Biochemist: The target is the long tail fiber protein Gp37 of Enterobacteria phage M1, possibly just one domain of it: DGRLKINKKELENGALEKVCRLKVYTYDKVKSIKDRSVIKREVGIIAQDLEKELPEAVSKVEVDGSDVLTISNSAVNALLIKAIQEMSEEIKELKTPLFTKIARKISKYFKF

The starting design is a 64-residue minibinder: NELEEKLEEALDDLIEKMKIVMRREAEAGEDEEEEEELEEEQAKAMVAFVEFRKFAKKVVKELQ

This is the structural model for those sequences.
Amino acid sequence: DGRLKINKKELENGALEKVCRLKVYTYDKVKSIKDRSVIKREVGIIAQDLEKELPEAVSKVEVDGSDVLTISNSAVNALLIKAIQEMSEEIKELKTPLFTKIARKISKYFKF
Amino acid sequence: NELEEKLEEALDDLIEKMKIVMRREAEAGEDEEEEEELEEEQAKAMVAFVEFRKFAKKVVKELQ
């Protein structure tokens, strides 16, 4: 609800480059900071990398005497949506039939 | 054209992965497992986005 959000400012352009700079890893996930047994293999990003690109998306929480970074999933989604919008605008400027079709499809699913 | 087909496939993949991400965020409670699954799906959406951009750049280069 927008009434719960004050001092709103549109996110700056540059989300596209930020998403492209984030490395996506496969890694073995461990149970905890103290219990290093592997529980599964996952795909993901590293919170420390995200902090450099979008500090608003990262919070620090103390767990068992250690500082652990957590990710705000809603902030990451907002970054992805903004990056898609930026790409769509670049694509519209190409003004070819193919890219016009692509931009329209993107707008159908992501804008509003 | 094969490159254009790959671009459209990458777009469809990106759209599908973002639908999953947005649905899971809208349905997410505070369950730790659900949040971890959302993070993994977000990473996959990022990969799909980068792949889409890669093919889009290649098509642009061919137009020049």

What does the site look like?

Structural biologist: Every structure and binding outcome here is computed, not measured. The binder lays two helices across a largely hydrophobic surface. Helix 1 meets target Ile102, Ile106 and Phe110, with salt bridges to Lys101 and Lys105. Helix 2 runs from the target's strand at Val43, past Leu80 and Met87, to Phe99.

Biochemist: What do Glu40Gln and Arg53Tyr do in helix 2?

Structural biologist: They are predicted to be harmless, with no clear gain. Gln40 turns a like-charge approach to target Glu42 into a hydrogen bond. Tyr53 keeps arginine's packing against target Leu16, Cys20 and Met87 and hydrogen-bonds to Glu90. The start remains the working design.

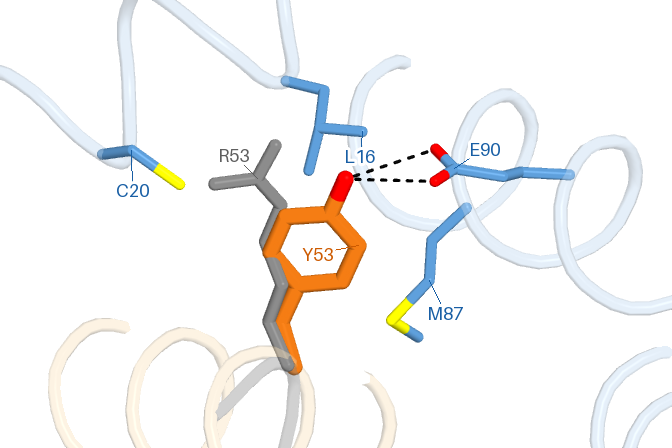
Arg53Tyr, with the old side chain gray, the new one orange, and target Leu16, Cys20, Met87 and Glu90 blue. Only one of the repeated predictions is pictured each time, with dashes for its possible hydrogen bonds; the text counts only contacts that most of the models share.

Biochemist: And Glu40Gln alone?

Structural biologist: It performs about the same in silico and is not kept. Glutamine removes the like charge beside target Glu42 but loses a hydrogen bond to the Val43 backbone.

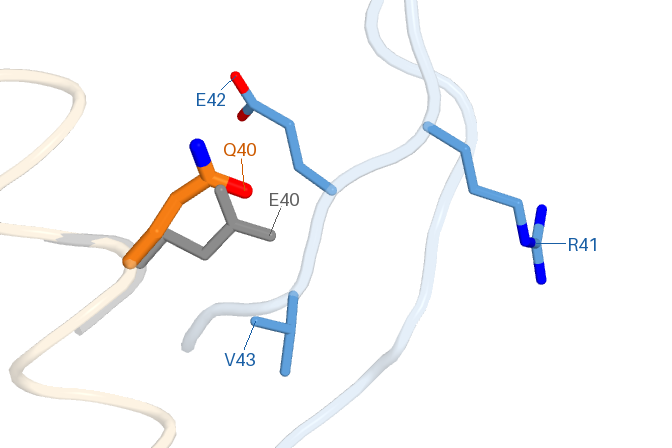
Glu40Gln beside target Arg41, Glu42 and Val43.

Biochemist: What about Glu35Ser in the loop, with Ala43Tyr in helix 2?

Structural biologist: That variant underperforms in silico. Ser35 gives up a faint contact with target Asn73. Tyr43 adds target Ile45 to alanine's Val43 and Gly44, while binder Glu25 and Leu38 lose packing. The ring may be too bulky there, though its effect is not isolated.

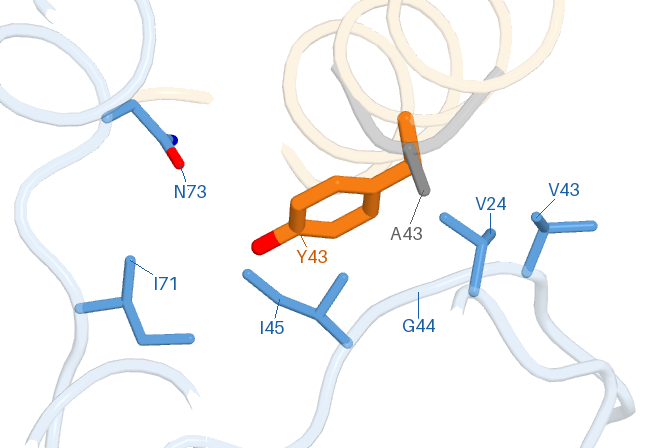
Ala43Tyr among target residues including Val43, Gly44 and Ile45.

Biochemist: How do Glu4Phe and Leu63Val fare, near the binder's ends?

Structural biologist: The prediction hardly moves, so neither is adopted. Phe4 rests against target Leu98 as glutamate does, and the shorter Val63 loses leucine's contact with target Phe99.

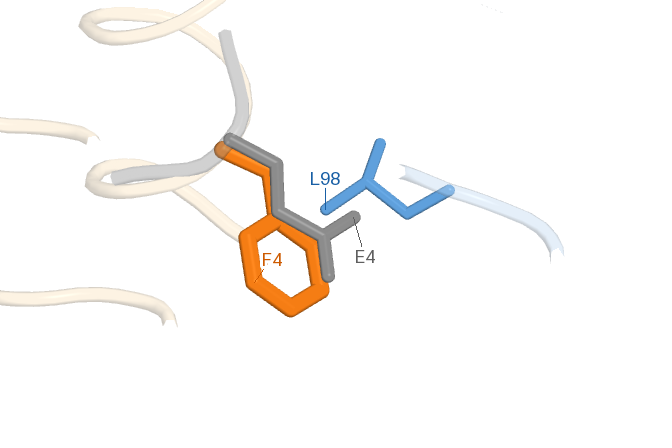
Glu4Phe beside target Leu98.

Biochemist: What happens with Ala56Phe in helix 2?

Structural biologist: It outperforms the start in silico and becomes the working design. Alanine only grazes target Phe99, whereas phenylalanine reaches Met87, Glu90, Ile91, Leu94 and Phe99. The ring probably fills a mostly hydrophobic hollow that a methyl group leaves empty. Binder Arg53 also gains a salt bridge to target Glu90.

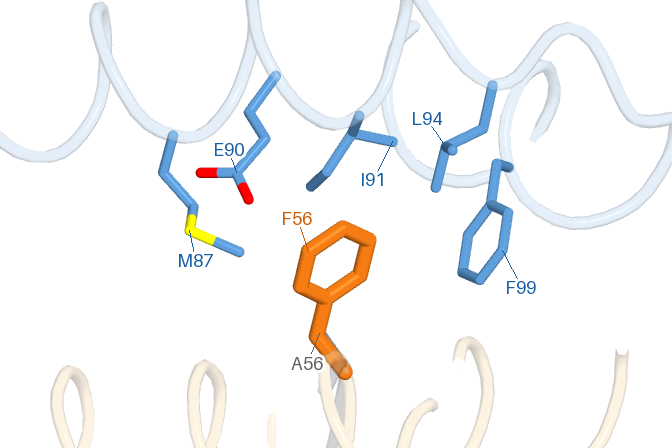
Ala56Phe with target Met87, Glu90, Ile91, Leu94 and Phe99.

Biochemist: With Phe56 in place, what do Glu40Gln and Arg53Tyr do?

Structural biologist: Again they are neutral in silico and are left out. Gln40 adds hydrogen bonds to target Glu42 and the Val43 backbone. Tyr53 reaches target Cys20 but exchanges the Glu90 salt bridge for a hydrogen bond.

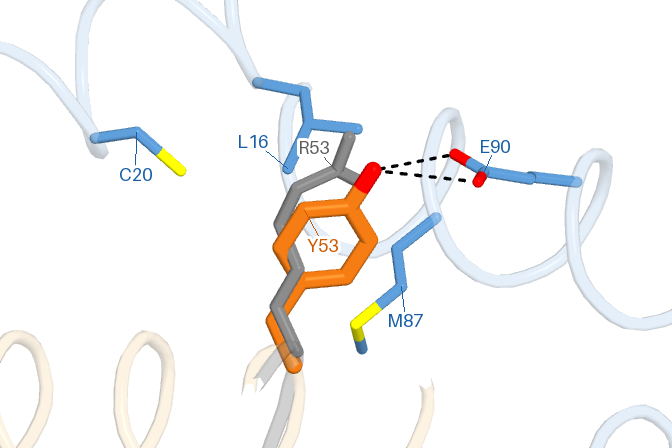
Arg53Tyr with target Leu16, Cys20, Met87 and Glu90.

Biochemist: And Glu39Tyr with Ala43Asn, early in helix 2?

Structural biologist: Together they are predicted to be harmful. Tyr39 brushes more of the target than glutamate does without settling against it. Asn43 adds a hydrogen bond to the target's Val43 backbone, but binder Gln42 loses its bond to the target's Asn73 backbone. This again hints that position 43 suits a small residue.

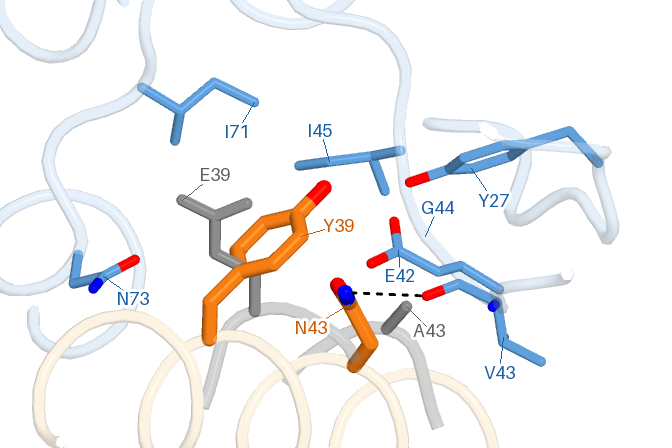
Ala43Asn and Glu39Tyr near target Val43, Gly44, Ile71 and Asn73.

Biochemist: What about Val59Tyr and Leu63Trp, at that helix's far end?

Structural biologist: This pair underperforms the working design in silico. Both original residues touch target Phe99. Tyr59 keeps that contact and adds target Leu98, but Trp63 moves to target Thr96, and binder Phe52 loses target Ile102 and Ile106. The larger rings may disturb the helix's seating.

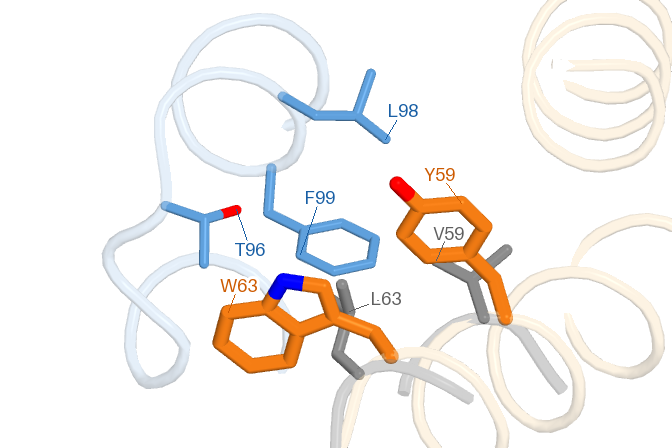
Val59Tyr and Leu63Trp with target Thr96, Leu98 and Phe99.

Biochemist: How does Met22Phe do in helix 1?

Structural biologist: It comes out level in silico, so methionine stays. The ring retains target Phe110 and adds Ile81, while binder Phe52 and Phe56 each lose some packing.

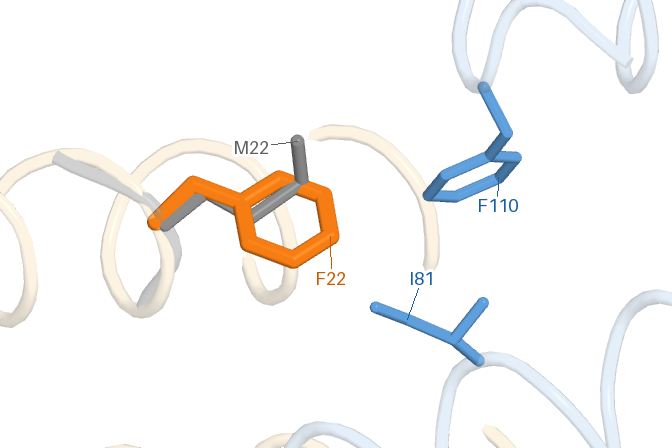
Met22Phe beside target Ile81 and Phe110.

Biochemist: And Glu25Thr, a turn further along?

Structural biologist: It is predicted to be slightly harmful. Threonine preserves the hydrogen bond to target Asn77 but loses glutamate's packing against Ser74 and Asn77, perhaps because it is shorter.

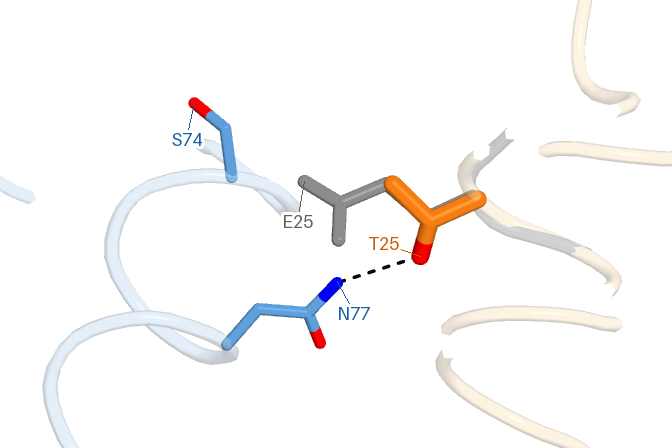
Glu25Thr beside target Ser74 and Asn77.

Biochemist: What does Glu40Gln alone do on this working design?

Structural biologist: It makes no appreciable predicted difference and is set aside. Glutamine keeps target Val43, bonds to its backbone and adds packing against Glu42, but binder Arg53 and Phe56 lose target Met87.

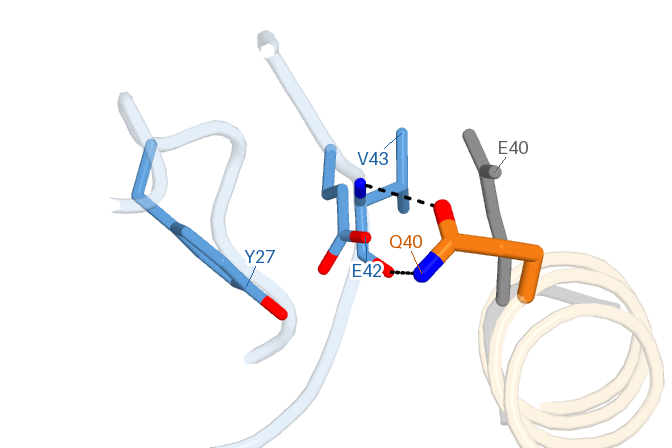
Glu40Gln with target Tyr27, Glu42 and Val43.

Biochemist: And Glu36Ser, where helix 2 begins?

Structural biologist: The replacement is predicted to be harmless, though it is not carried forward. Salt bridges to target Lys29 and Lys40 give way to hydrogen bonds with Lys29 and Glu42. Relief from Glu42's like charge may offset the lost attraction.

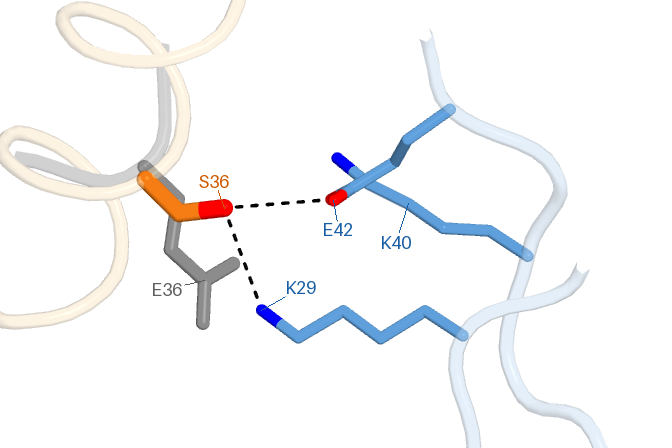
Glu36Ser with target Lys29, Lys40 and Glu42.

Biochemist: What about Leu7Phe in helix 1 with Phe49Tyr in helix 2?

Structural biologist: That variant underperforms by a wide margin in silico. Phe7 keeps target Ile102 and adds Leu98. Phe49 nestles among target Leu16, Val19, Ala83, Ile84 and Met87, whereas Tyr49 touches only target Val19 and Leu80. Burying a hydroxyl without a partner is costly, so I suspect the tyrosine, but Phe7 could contribute.

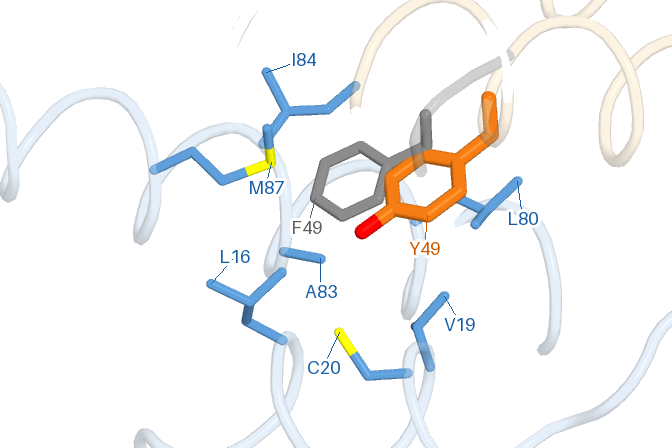
Phe49Tyr among target residues including Leu16, Val19, Leu80, Ala83, Ile84 and Met87.

Biochemist: How do Glu25Thr and Arg53Tyr behave together?

Structural biologist: They roughly match the working design in silico, so it stands. Thr25 holds target Asn77 but loses Ser74. Tyr53 again gains target Cys20 and replaces the Glu90 salt bridge with a hydrogen bond.

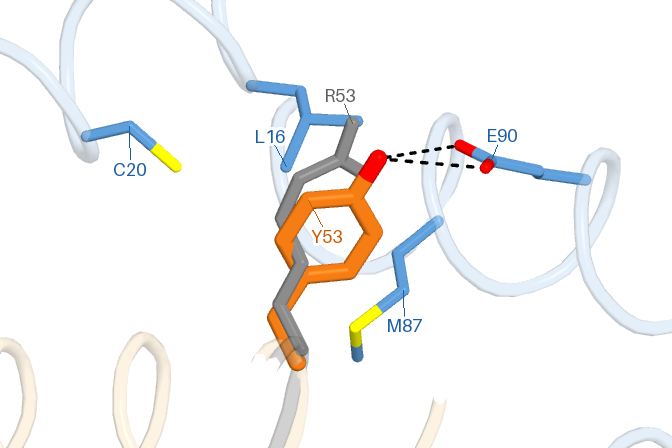
Arg53Tyr beside target Leu16, Cys20, Met87 and Glu90.

Biochemist: And Glu40Gln with Phe56Leu?

Structural biologist: The combination is predicted to be harmful. Gln40 again adds target Glu42 and a bond to the Val43 backbone. Leu56 keeps target Met87, Ile91 and Phe99 but loses Glu90 and Leu94. Since Glu40Gln alone is neutral, the likely cause is leucine filling the hollow less completely.

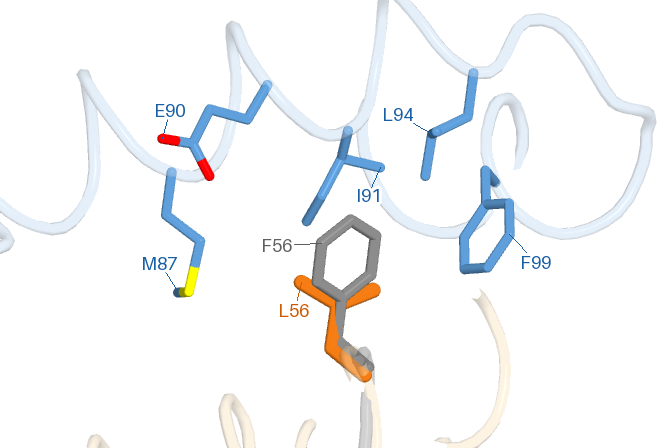
Phe56Leu with target Met87, Glu90, Ile91, Leu94 and Phe99.

Biochemist: What do Glu36Asp and Gln42His do in helix 2?

Structural biologist: They are predicted to be slightly helpful, and both join the working design. Asp36 keeps the salt bridge to target Lys29 but loses Lys40. His42 lies against target Asn73, Val76 and Asn77 without glutamine's hydrogen bonds, while binder Glu35 gains one to target Asn73. These contacts do not clearly explain the gain.

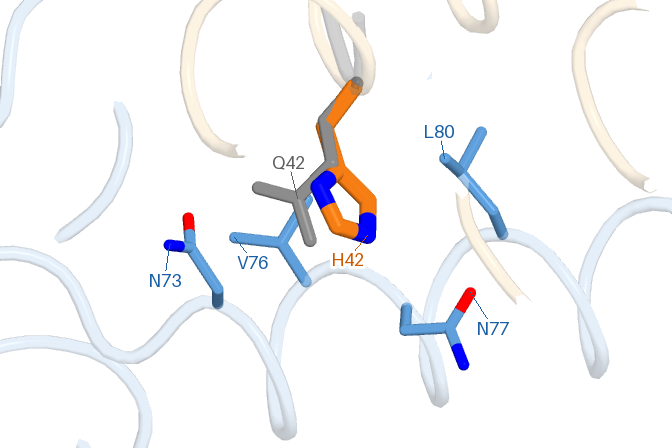
Gln42His with target Asn73, Val76, Asn77 and Leu80.

Biochemist: What about Val50Ser, midway along that helix?

Structural biologist: In silico, it underperforms. Valine lightly touches target Val19 and Cys20, and serine makes no lasting contact. Even marginal nonpolar cover may matter beside binder Phe49.

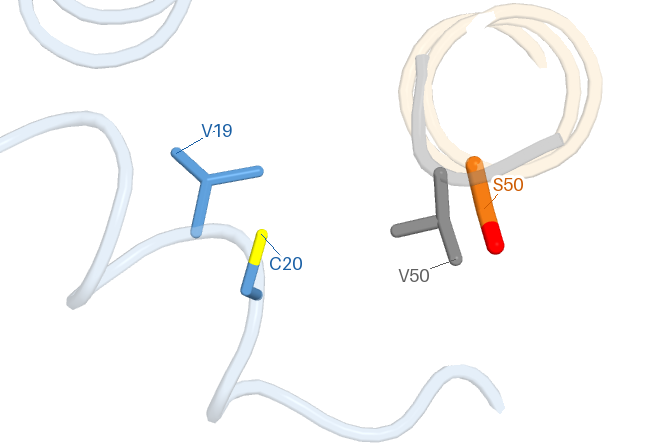
Val50Ser near target Val19 and Cys20.

Biochemist: And Met22Phe with Glu35Ser?

Structural biologist: This variant outperforms the working design in silico and replaces it. Phe22 adds target Ile81 to Phe110. Ser35 keeps a backbone hydrogen bond to target Asn73 but loses the side-chain one, while binder Glu32 and Glu33 gain bonds to target Asn73 and Ser72, respectively. The loop may settle differently. Met22Phe alone is neutral on an earlier design and Glu35Ser never appears alone, so neither gets sole credit.

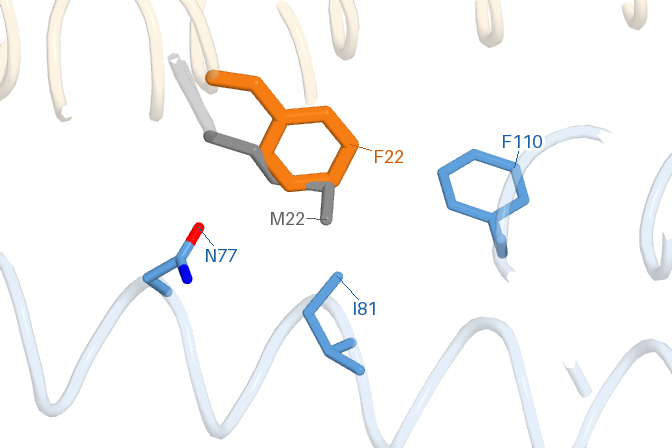
Met22Phe with target Asn77, Ile81 and Phe110.

Biochemist: Which design comes out best overall?

Structural biologist: The one carrying Met22Phe, Glu35Ser, Glu36Asp, Gln42His and Ala56Phe. It far outperforms the start in silico, with a confidently predicted interface: NELEEKLEEALDDLIEKMKIVFRREAEAGEDEEESDELEEEHAKAMVAFVEFRKFFKKVVKELQ

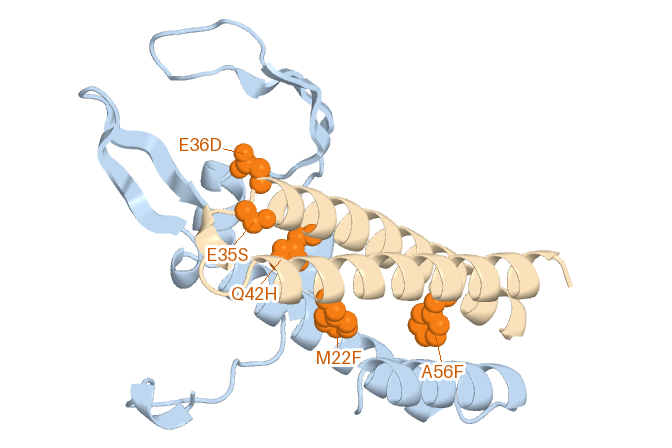
The whole final complex, with the target pale blue, the binder pale orange, and side chains that differ from the start as orange spheres.

Biochemist: So what does this target want from a binder?

Structural biologist: The predictions favor a hydrophobic core, with binder Phe49, Phe52 and Phe56 gathered around target Met87. Position 56 gives the clearest lesson: phenylalanine does better than alanine and, apparently, leucine. Binder Leu11, Met18, Phe22 and Met46 extend the nonpolar face, and position 50 prefers valine to serine.

Around that core, the favored design pairs binder Glu8, Asp12 and Asp36 with target lysines, sets His42 against target Asn77, and hydrogen-bonds its Ser35 loop to target Ser72 through Ser74. Removing the charge at binder positions 36, 40 or 53 brings no clear predicted gain.

The predictions also caution against a hydroxyl on the ring at binder position 49, larger residues at 43, and bulky aromatics at 59 and 63, although each of those warnings comes from paired replacements.